User: The target is an ADP-ribosyltransferase domain-containing protein from Mycobacteriales, possibly just one domain of it.

Target sequence: MAIARALDALNQALGKLPDHQGPVVRHTNLPEQELARYQPGQTVVETGFTSTTKNPNGASALFEGGSNVEFQIISKTGKDVSGLSKSPEEMEVLFRSGTPFACTQRWTDPATGRTFIRLVEQ

Starting nanobody: QVQLVESGGGLVQPGGSLRLSCAASGFIDSLGSIAWFRQAPGKEREGVSWLSIYFDRTTYVDSVKDRFTISRHNANNTVYLQMNMLKPEDTAIYYCAATPSLISGRSESDFSYWGQGTQVTVSS

In silico complex, binder last:
């Protein structure tokens, strides 16, 4: 189908960029139904492209204010797209569609209500 | 359920050095970032230095850059602040703070766990 071929082409183009191995983080707001997909011991395959950062210095244009979840991800094949980004100082790492992640930990900070989810790329 | 305990404060002459320690205990596997804050008399508490544990990256406020060094020793779950070339303006109560976040803001509202503080006084 045309949509599936466009996603394949985008995945192939991203595949030419350098891999990042190591930690990345993503801040986002998810409804509870989506948060429920991430349970320790489960593997989640992301059908969309997952945007993350390896910038440890905090908030950027990549992060939405008031996020309820932080994903802490160990990347193997996430693509460093900082050379293509409008904000290269955010050090964006983009995971291609179809990337599998094992959820290894999940906890909620009672002080802030924010949920932290650790993922390891498979 | 993380406890942070600062130590190493004291009285020191201008130009001197001190090393502050922050010992972490409890559910420390959840910690992503650790920071030092300070509060001078009559002033608001301000950030001094930040350490991202998994990115192994350090950041400093400009007024202490090249004089202070934050570091971590995993074996005893302790974070240090080495303070060199101390000035009277460095006089403050120094606090250790931590958050589960791997990426945090720099303000005190971004930190969930706090120690009791240790006094540093720089005076002749």
């Amino acid at each position: 189908m045309a949509i599936a071929r466009a996603l394949d082409a985008l995945n192939q183009a991203l595949g030419k960029l350098p891999d990042h191995q190591g930690p990345v983080v993503r801040h986002t707001n998810l409804p509870e139904q989506e948060l429920a997909r991430y349970q320790p011991g489960q593997t989640v395959v992301e059908t969309g492209f997952t945007s993350t950062t390896k910038n440890p210095n905090g908030a950027s244009a990549l992060f939405e204010g008031g996020s309820n979840v932080e994903f802490q991800i160990i990347s193997k094949t996430g693509k460093d797209v900082s050379g293509l980004s409008k904000s290269p100082e955010e050090m964006e790492v983009l995971f291609r569609s179809g990337t599998p992640f094992a959820c290894t930990q999940r906890w909620t900070d009672p002080a802030t209500g924010r949920t932290f989810i650790r993922l390891v790329e498979q | 359920q993380v406890q942070l305990v600062e130590s190493g404060g004291g009285l020191v002459q201008p130009g001197g050095s001190l090393r502050l320690s922050c010992a972490a205990s409890g559910f420390i596997d959840s910690l992503g970032s650790i920071a030092w804050f300070r509060q001078a008399p009559g002033k608001e508490r301000e950030g001094v230095s930040w350490l991202s544990i998994y990115f192994d990256r350090t950041t400093y406020v400009d007024s202490v850059k090249d004089r202070f060094t934050i570091s971590r020793h995993n074996a005893n779950n302790t974070v240090y602040l080495q303070m060199n070339m101390l000035k009277p303006e460095d006089t403050a109560i120094y606090y250790c703070a931590a958050t589960p976040s791997l990426i945090s803001g720099r303000s005190e509202s971004d930190f969930s766990y706090w120690g009791q503080g240790t006094q540093v006084t720089v005076s002749s």

Where is the site?

Model: It lies mostly on target strands carrying Val25, Glu70, Gln72, Trp107, Phe116 and Arg118, beside a loop around Pro56. All structures and binding effects here are computed, not observed. Numbering runs sequentially along each chain, without an antibody scheme.

User: Taking that nanobody as the baseline, in which direction does tyrosine in place of Ser30 push binding?

Model: Upward, by prediction. In CDR1, Ser30 rests against target Trp107. Tyrosine keeps that contact and reaches target Gln105, so its ring probably covers more of the strand. This design becomes the baseline.

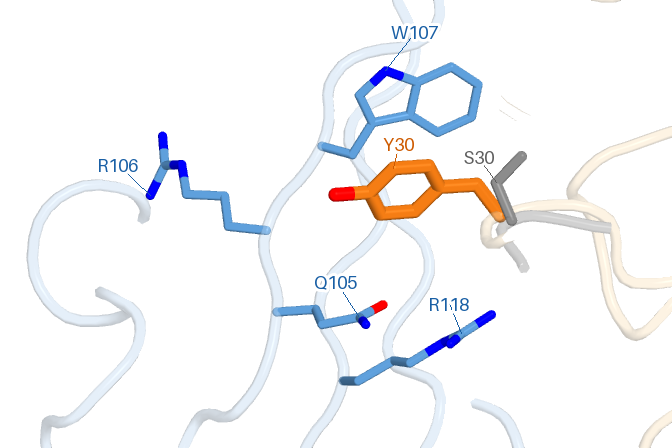
Tyrosine (new, orange) in place of Ser30 (old, gray), with target Gln105, Trp107 and Arg118 (blue). The close-ups each come from a single predicted structure, whose polar contacts are dashed; the description keeps to bonds found in a majority of the models.

User: Does valine in place of Pro100, with serine in place of Ile103, improve binding, or is it a liability?

Model: It's a large predicted liability. In CDR3, Pro100 lies against target Trp107, Asp109 and Phe116, and Ile103 against target Val25 and Pro56. The variant has no reliable placement. Losing proline's rigidity or isoleucine's nonpolar bulk could each be responsible.

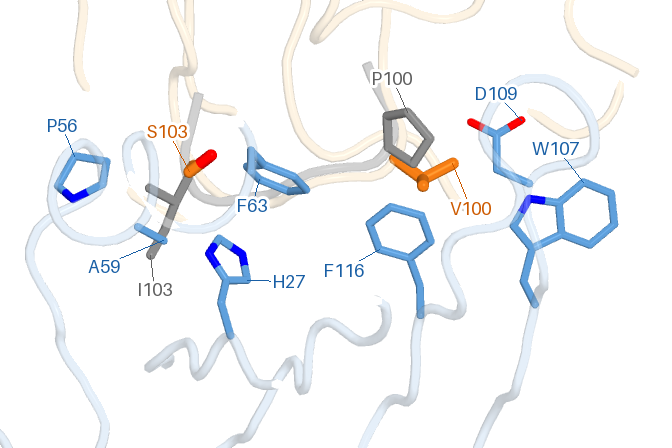
Valine and serine in place of Pro100 and Ile103, with target Pro56, Trp107 and Phe116.

User: True or false: aspartate in place of Pro100 would boost affinity.

Model: False; predicted affinity falls sharply. Besides its packing, proline makes a backbone hydrogen bond to target Gln72. The new contacts are uncertain, but a negative charge probably sits badly between aromatic rings and beside target Asp109.

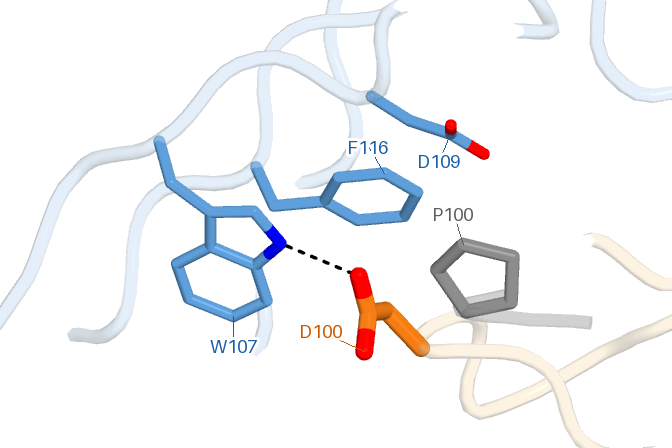
Aspartate in place of Pro100, with target Trp107, Asp109 and Phe116.

User: Is the design with lysine in place of Pro100 a stronger binder?

Model: No, it's predicted to be much weaker, with no dependable bound arrangement. Lysine could in principle pair with target Asp109, yet both charges fare badly, suggesting that this aromatic patch prefers proline's compact ring.

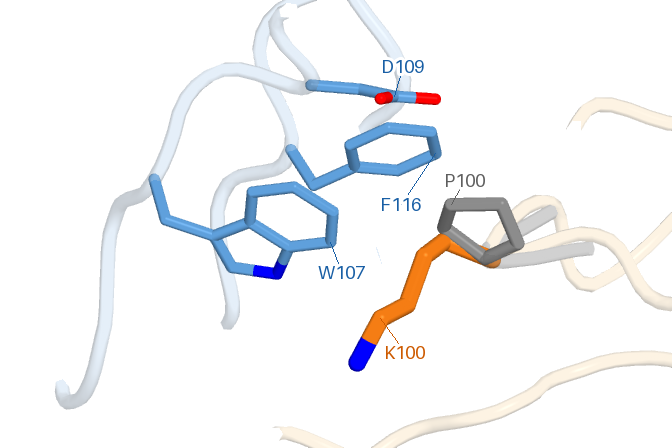
Lysine in place of Pro100, with target Trp107, Asp109 and Phe116.

User: In which direction does tyrosine in place of Ser101 push binding?

Model: Downward, in the model. Ser101 hydrogen-bonds to target Glu70, whereas the variant cannot be placed with confidence. Tyrosine also has a hydroxyl, but its ring may carry that group too far out.

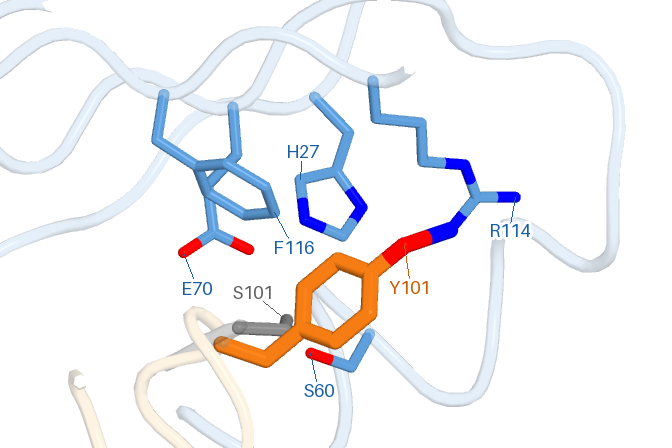
Tyrosine in place of Ser101, with target His27, Glu70 and Phe116.

User: Does valine in place of both Arg57 and Ser104 improve binding, or is it a liability?

Model: It greatly improves predicted binding. In CDR2, binder position 57 touches target Pro56 either way. Ser104 only grazes target Pro56 and Asn57, while Val104 settles against both and forms a backbone-to-backbone hydrogen bond with Pro56. Binder Asp110 also gains a salt bridge to target Arg114. This design cannot separate the two replacements, and both enter the baseline.

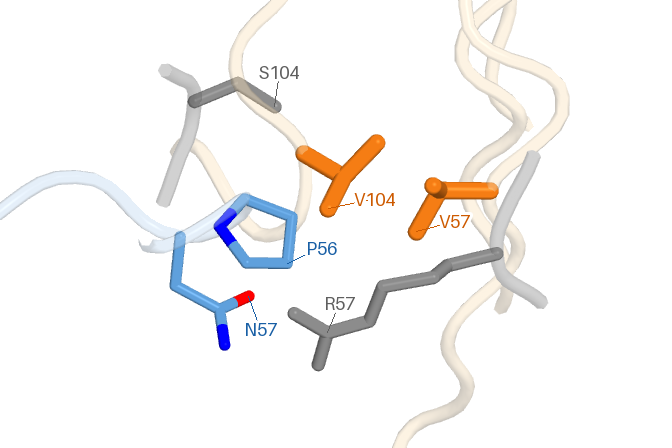
Valines in place of Arg57 and Ser104, with target Pro56 and Asn57.

User: True or false: threonine in place of Ser101, with glutamine in place of Leu102, would boost affinity.

Model: False; computed affinity drops steeply. Both positions keep their hydrogen bonds to target Glu70. Threonine adds contact with target Phe116, glutamine with target Val25, and binder Tyr54 with the target's Gln72 strand. However, binder Val104 loses its backbone bond to target Pro56, and binder Ile103 leaves target Asn57. That loosening, or a polar amide beside Val25, may outweigh the gains.

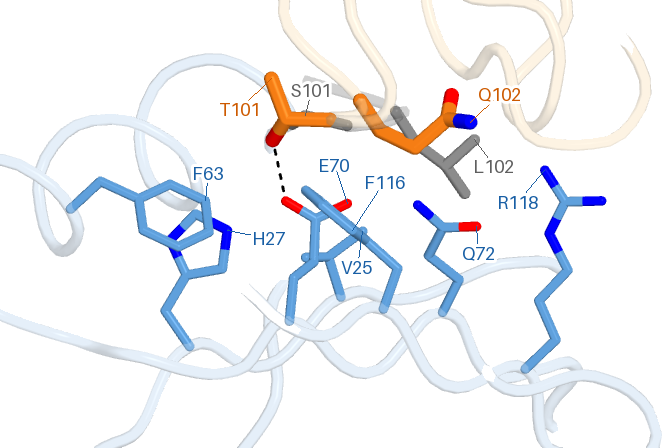
Threonine and glutamine in place of Ser101 and Leu102, with target Val25, Glu70 and Gln72.

User: Is the design with glutamate in place of Asp110 a stronger binder?

Model: Yes, it's predicted to be stronger. Either acid forms the CDR3 salt bridge to target Arg114, but glutamate's extra methylene may let the nanobody seat more comfortably. Elsewhere, binder Tyr54 gains a hydrogen bond to target Arg118, and binder Phe55 and Ser101 pick up target Val24 and Phe116, respectively. Glu110 is carried forward.

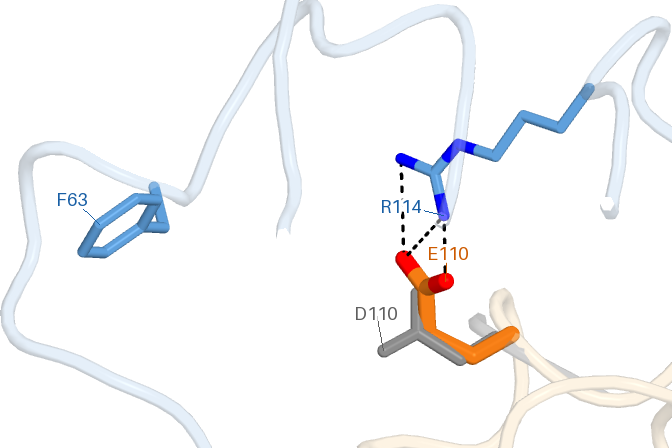
Glutamate in place of Asp110, with target Phe63 and Arg114.

User: In which direction does serine in place of Val104 push binding?

Model: Downward, by prediction. Going back to serine loses the backbone bond and close contact with target Pro56, although binder Ile103 gains target Ala59. This isolates a contribution from Val104, whose nonpolar side chain probably holds the two loops together.

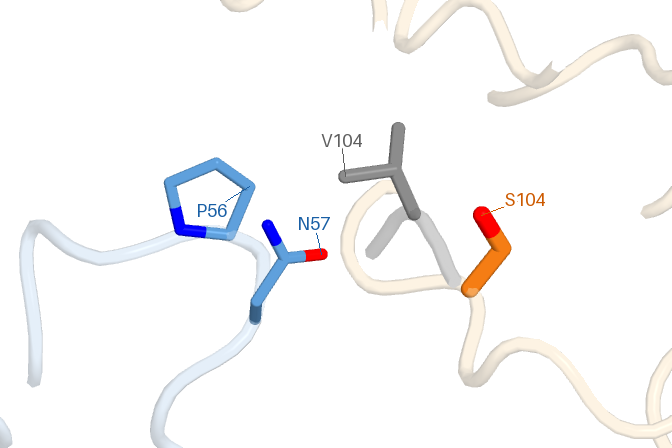
Serine in place of Val104, with target Pro56 and Asn57.

User: Does methionine in place of Val104 improve binding, or is it a liability?

Model: Neither; it's modelled as about neutral. Methionine preserves both the packing and the backbone bond with target Pro56, suggesting that nonpolar character matters more here than exact shape. The baseline keeps valine.

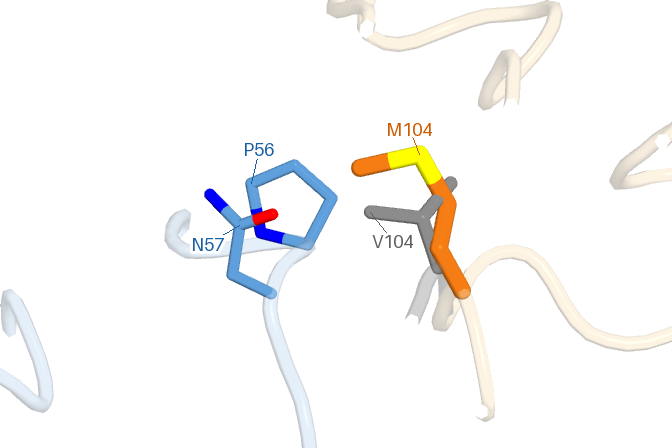
Methionine in place of Val104, with target Pro56 and Asn57.

User: True or false: leucine in place of Pro100, with glycine in place of Ser101, would boost affinity.

Model: False; expected affinity goes far down. Leucine retains proline's contacts and adds target Asp109, but glycine loses the hydrogen bond to target Glu70 and only brushes Phe116. Binder Asp29 and Ile103 also lose their respective links to target Arg118 and Val25. Both replacements may make CDR3 too flexible.

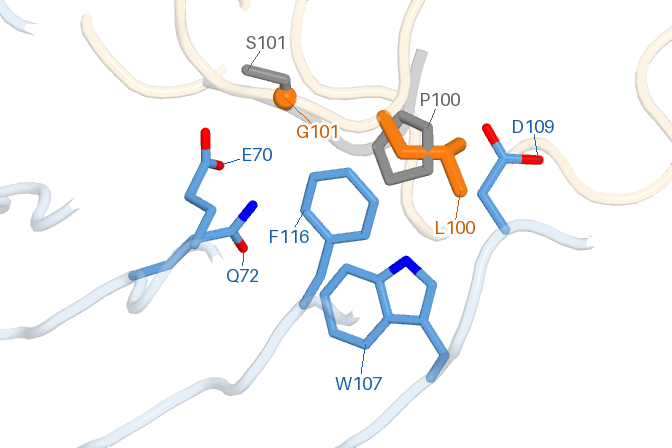
Leucine and glycine in place of Pro100 and Ser101, with target Glu70, Trp107 and Phe116.

User: Is the design with tryptophan in place of Leu102 a stronger binder?

Model: Yes, stronger in the prediction. Leucine touches target Val25 and Gln72, and its backbone bonds to Glu70. Tryptophan keeps all that and extends to target Pro23, Ile73 and Ile74, apparently covering nonpolar surface beyond leucine's reach. It joins the baseline.

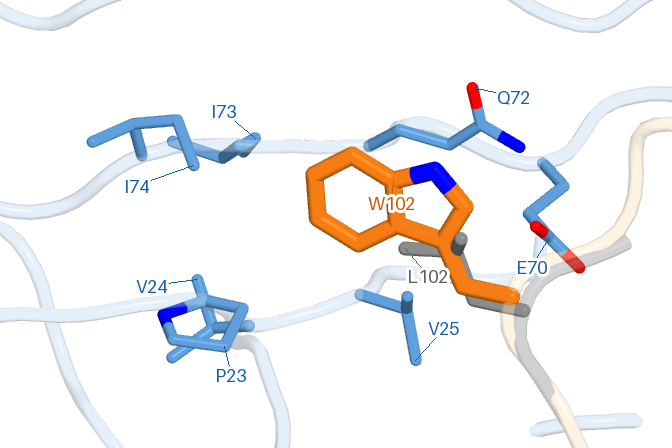
Tryptophan in place of Leu102, with target Pro23, Val25, Gln72 and Ile74.

User: In which direction does histidine in place of Ser109, with alanine in place of Ser112, push binding?

Model: Nowhere; predicted binding stays about level. Ser109 only skims target Thr112, and histidine finds no lasting partner. Alanine gives up serine's hydrogen bond to target Asp109, perhaps cheaply because water can substitute. Neither replacement is kept.

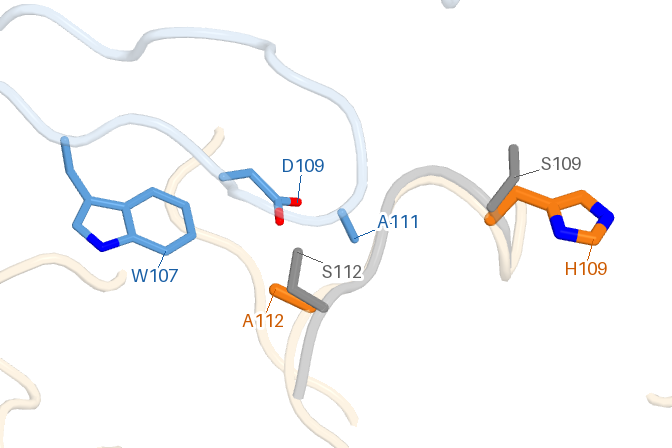
Histidine and alanine in place of Ser109 and Ser112, with target Trp107, Asp109 and Ala111.

User: Does glutamine in place of Leu31 improve binding, or is it a liability?

Model: It's a predicted liability. The backbone of Leu31 hydrogen-bonds to target Arg118, while glutamine makes no persistent contact. Binder Tyr54 also stops packing against Arg118, and binder Arg106 loses a salt bridge to target Glu64. Leucine may brace CDR1, though the contacts don't explain the more distant loss.

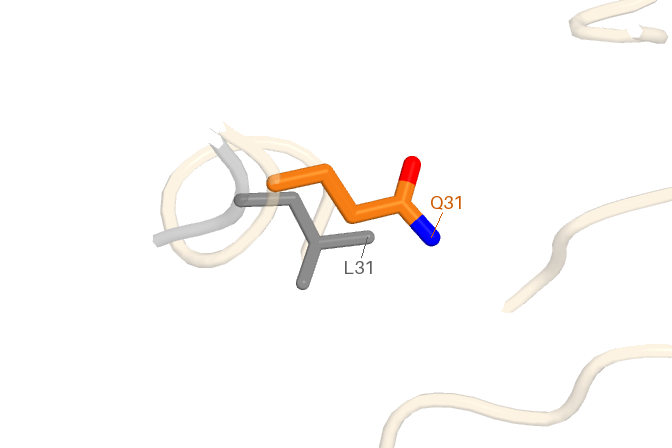
Glutamine in place of Leu31, with no target residue near enough to draw.

User: True or false: glutamate in place of Ser101 would boost affinity.

Model: False; modelled affinity goes down a long way. Serine bonds to target Glu70 and fits against Phe116. No trustworthy complex emerges with glutamate, which plausibly crowds this spot and repels Glu70.

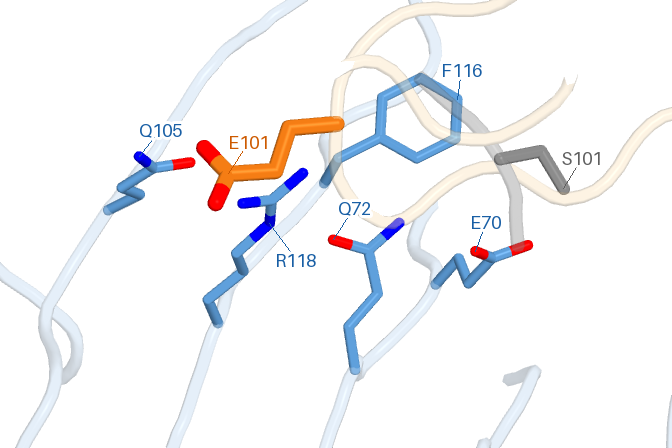
Glutamate in place of Ser101, overlaid on the baseline pose, with target Glu70, Gln72 and Phe116.

User: Is the design with asparagine in place of Phe55 a stronger binder?

Model: No, it's predicted to be far weaker. This CDR2 ring lies against target Pro23, Val24, Val25, Lys54 and Pro56. The variant's placement is uncertain, but a small polar amide probably cannot cover that largely nonpolar patch.

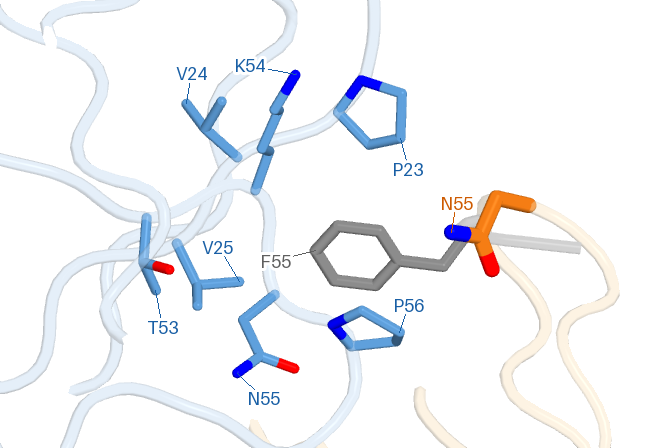
Asparagine in place of Phe55, overlaid on the baseline pose, with target Pro23, Val25, Lys54 and Pro56.

User: Which design comes out best, and what does this target want?

Model: The best carries Tyr30, Val57, Trp102, Val104 and Glu110. It has a confidently modelled interface and is predicted to bind far better than the start.

Its sequence: QVQLVESGGGLVQPGGSLRLSCAASGFIDYLGSIAWFRQAPGKEREGVSWLSIYFDVTTYVDSVKDRFTISRHNANNTVYLQMNMLKPEDTAIYYCAATPSWIVGRSESEFSYWGQGTQVTVSS

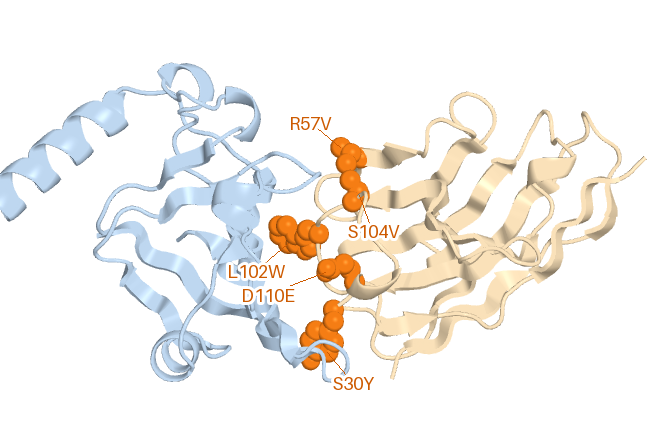
The final complex, with the target pale blue, the binder pale orange and the replaced side chains as orange spheres.

The predictions favor broad nonpolar coverage: binder Phe55 and Trp102 over the target's Pro23 and Val25, binder Ile103 alongside, and binder Tyr30 against target Trp107. At binder position 104, valine or methionine suits the target's Pro56 loop. Binder Val57 touches that loop too, though its separate effect is unknown.

They also favor rigid proline at binder position 100, small serine at 101 facing target Glu70, glutamate at 110 facing target Arg114, and leucine at 31. Binder positions 109 and 112 appear more tolerant. The changes they disfavor are charge at 100, bulky or acidic side chains at 101, and polar replacements for the nonpolar residues at 31, 55 and 104.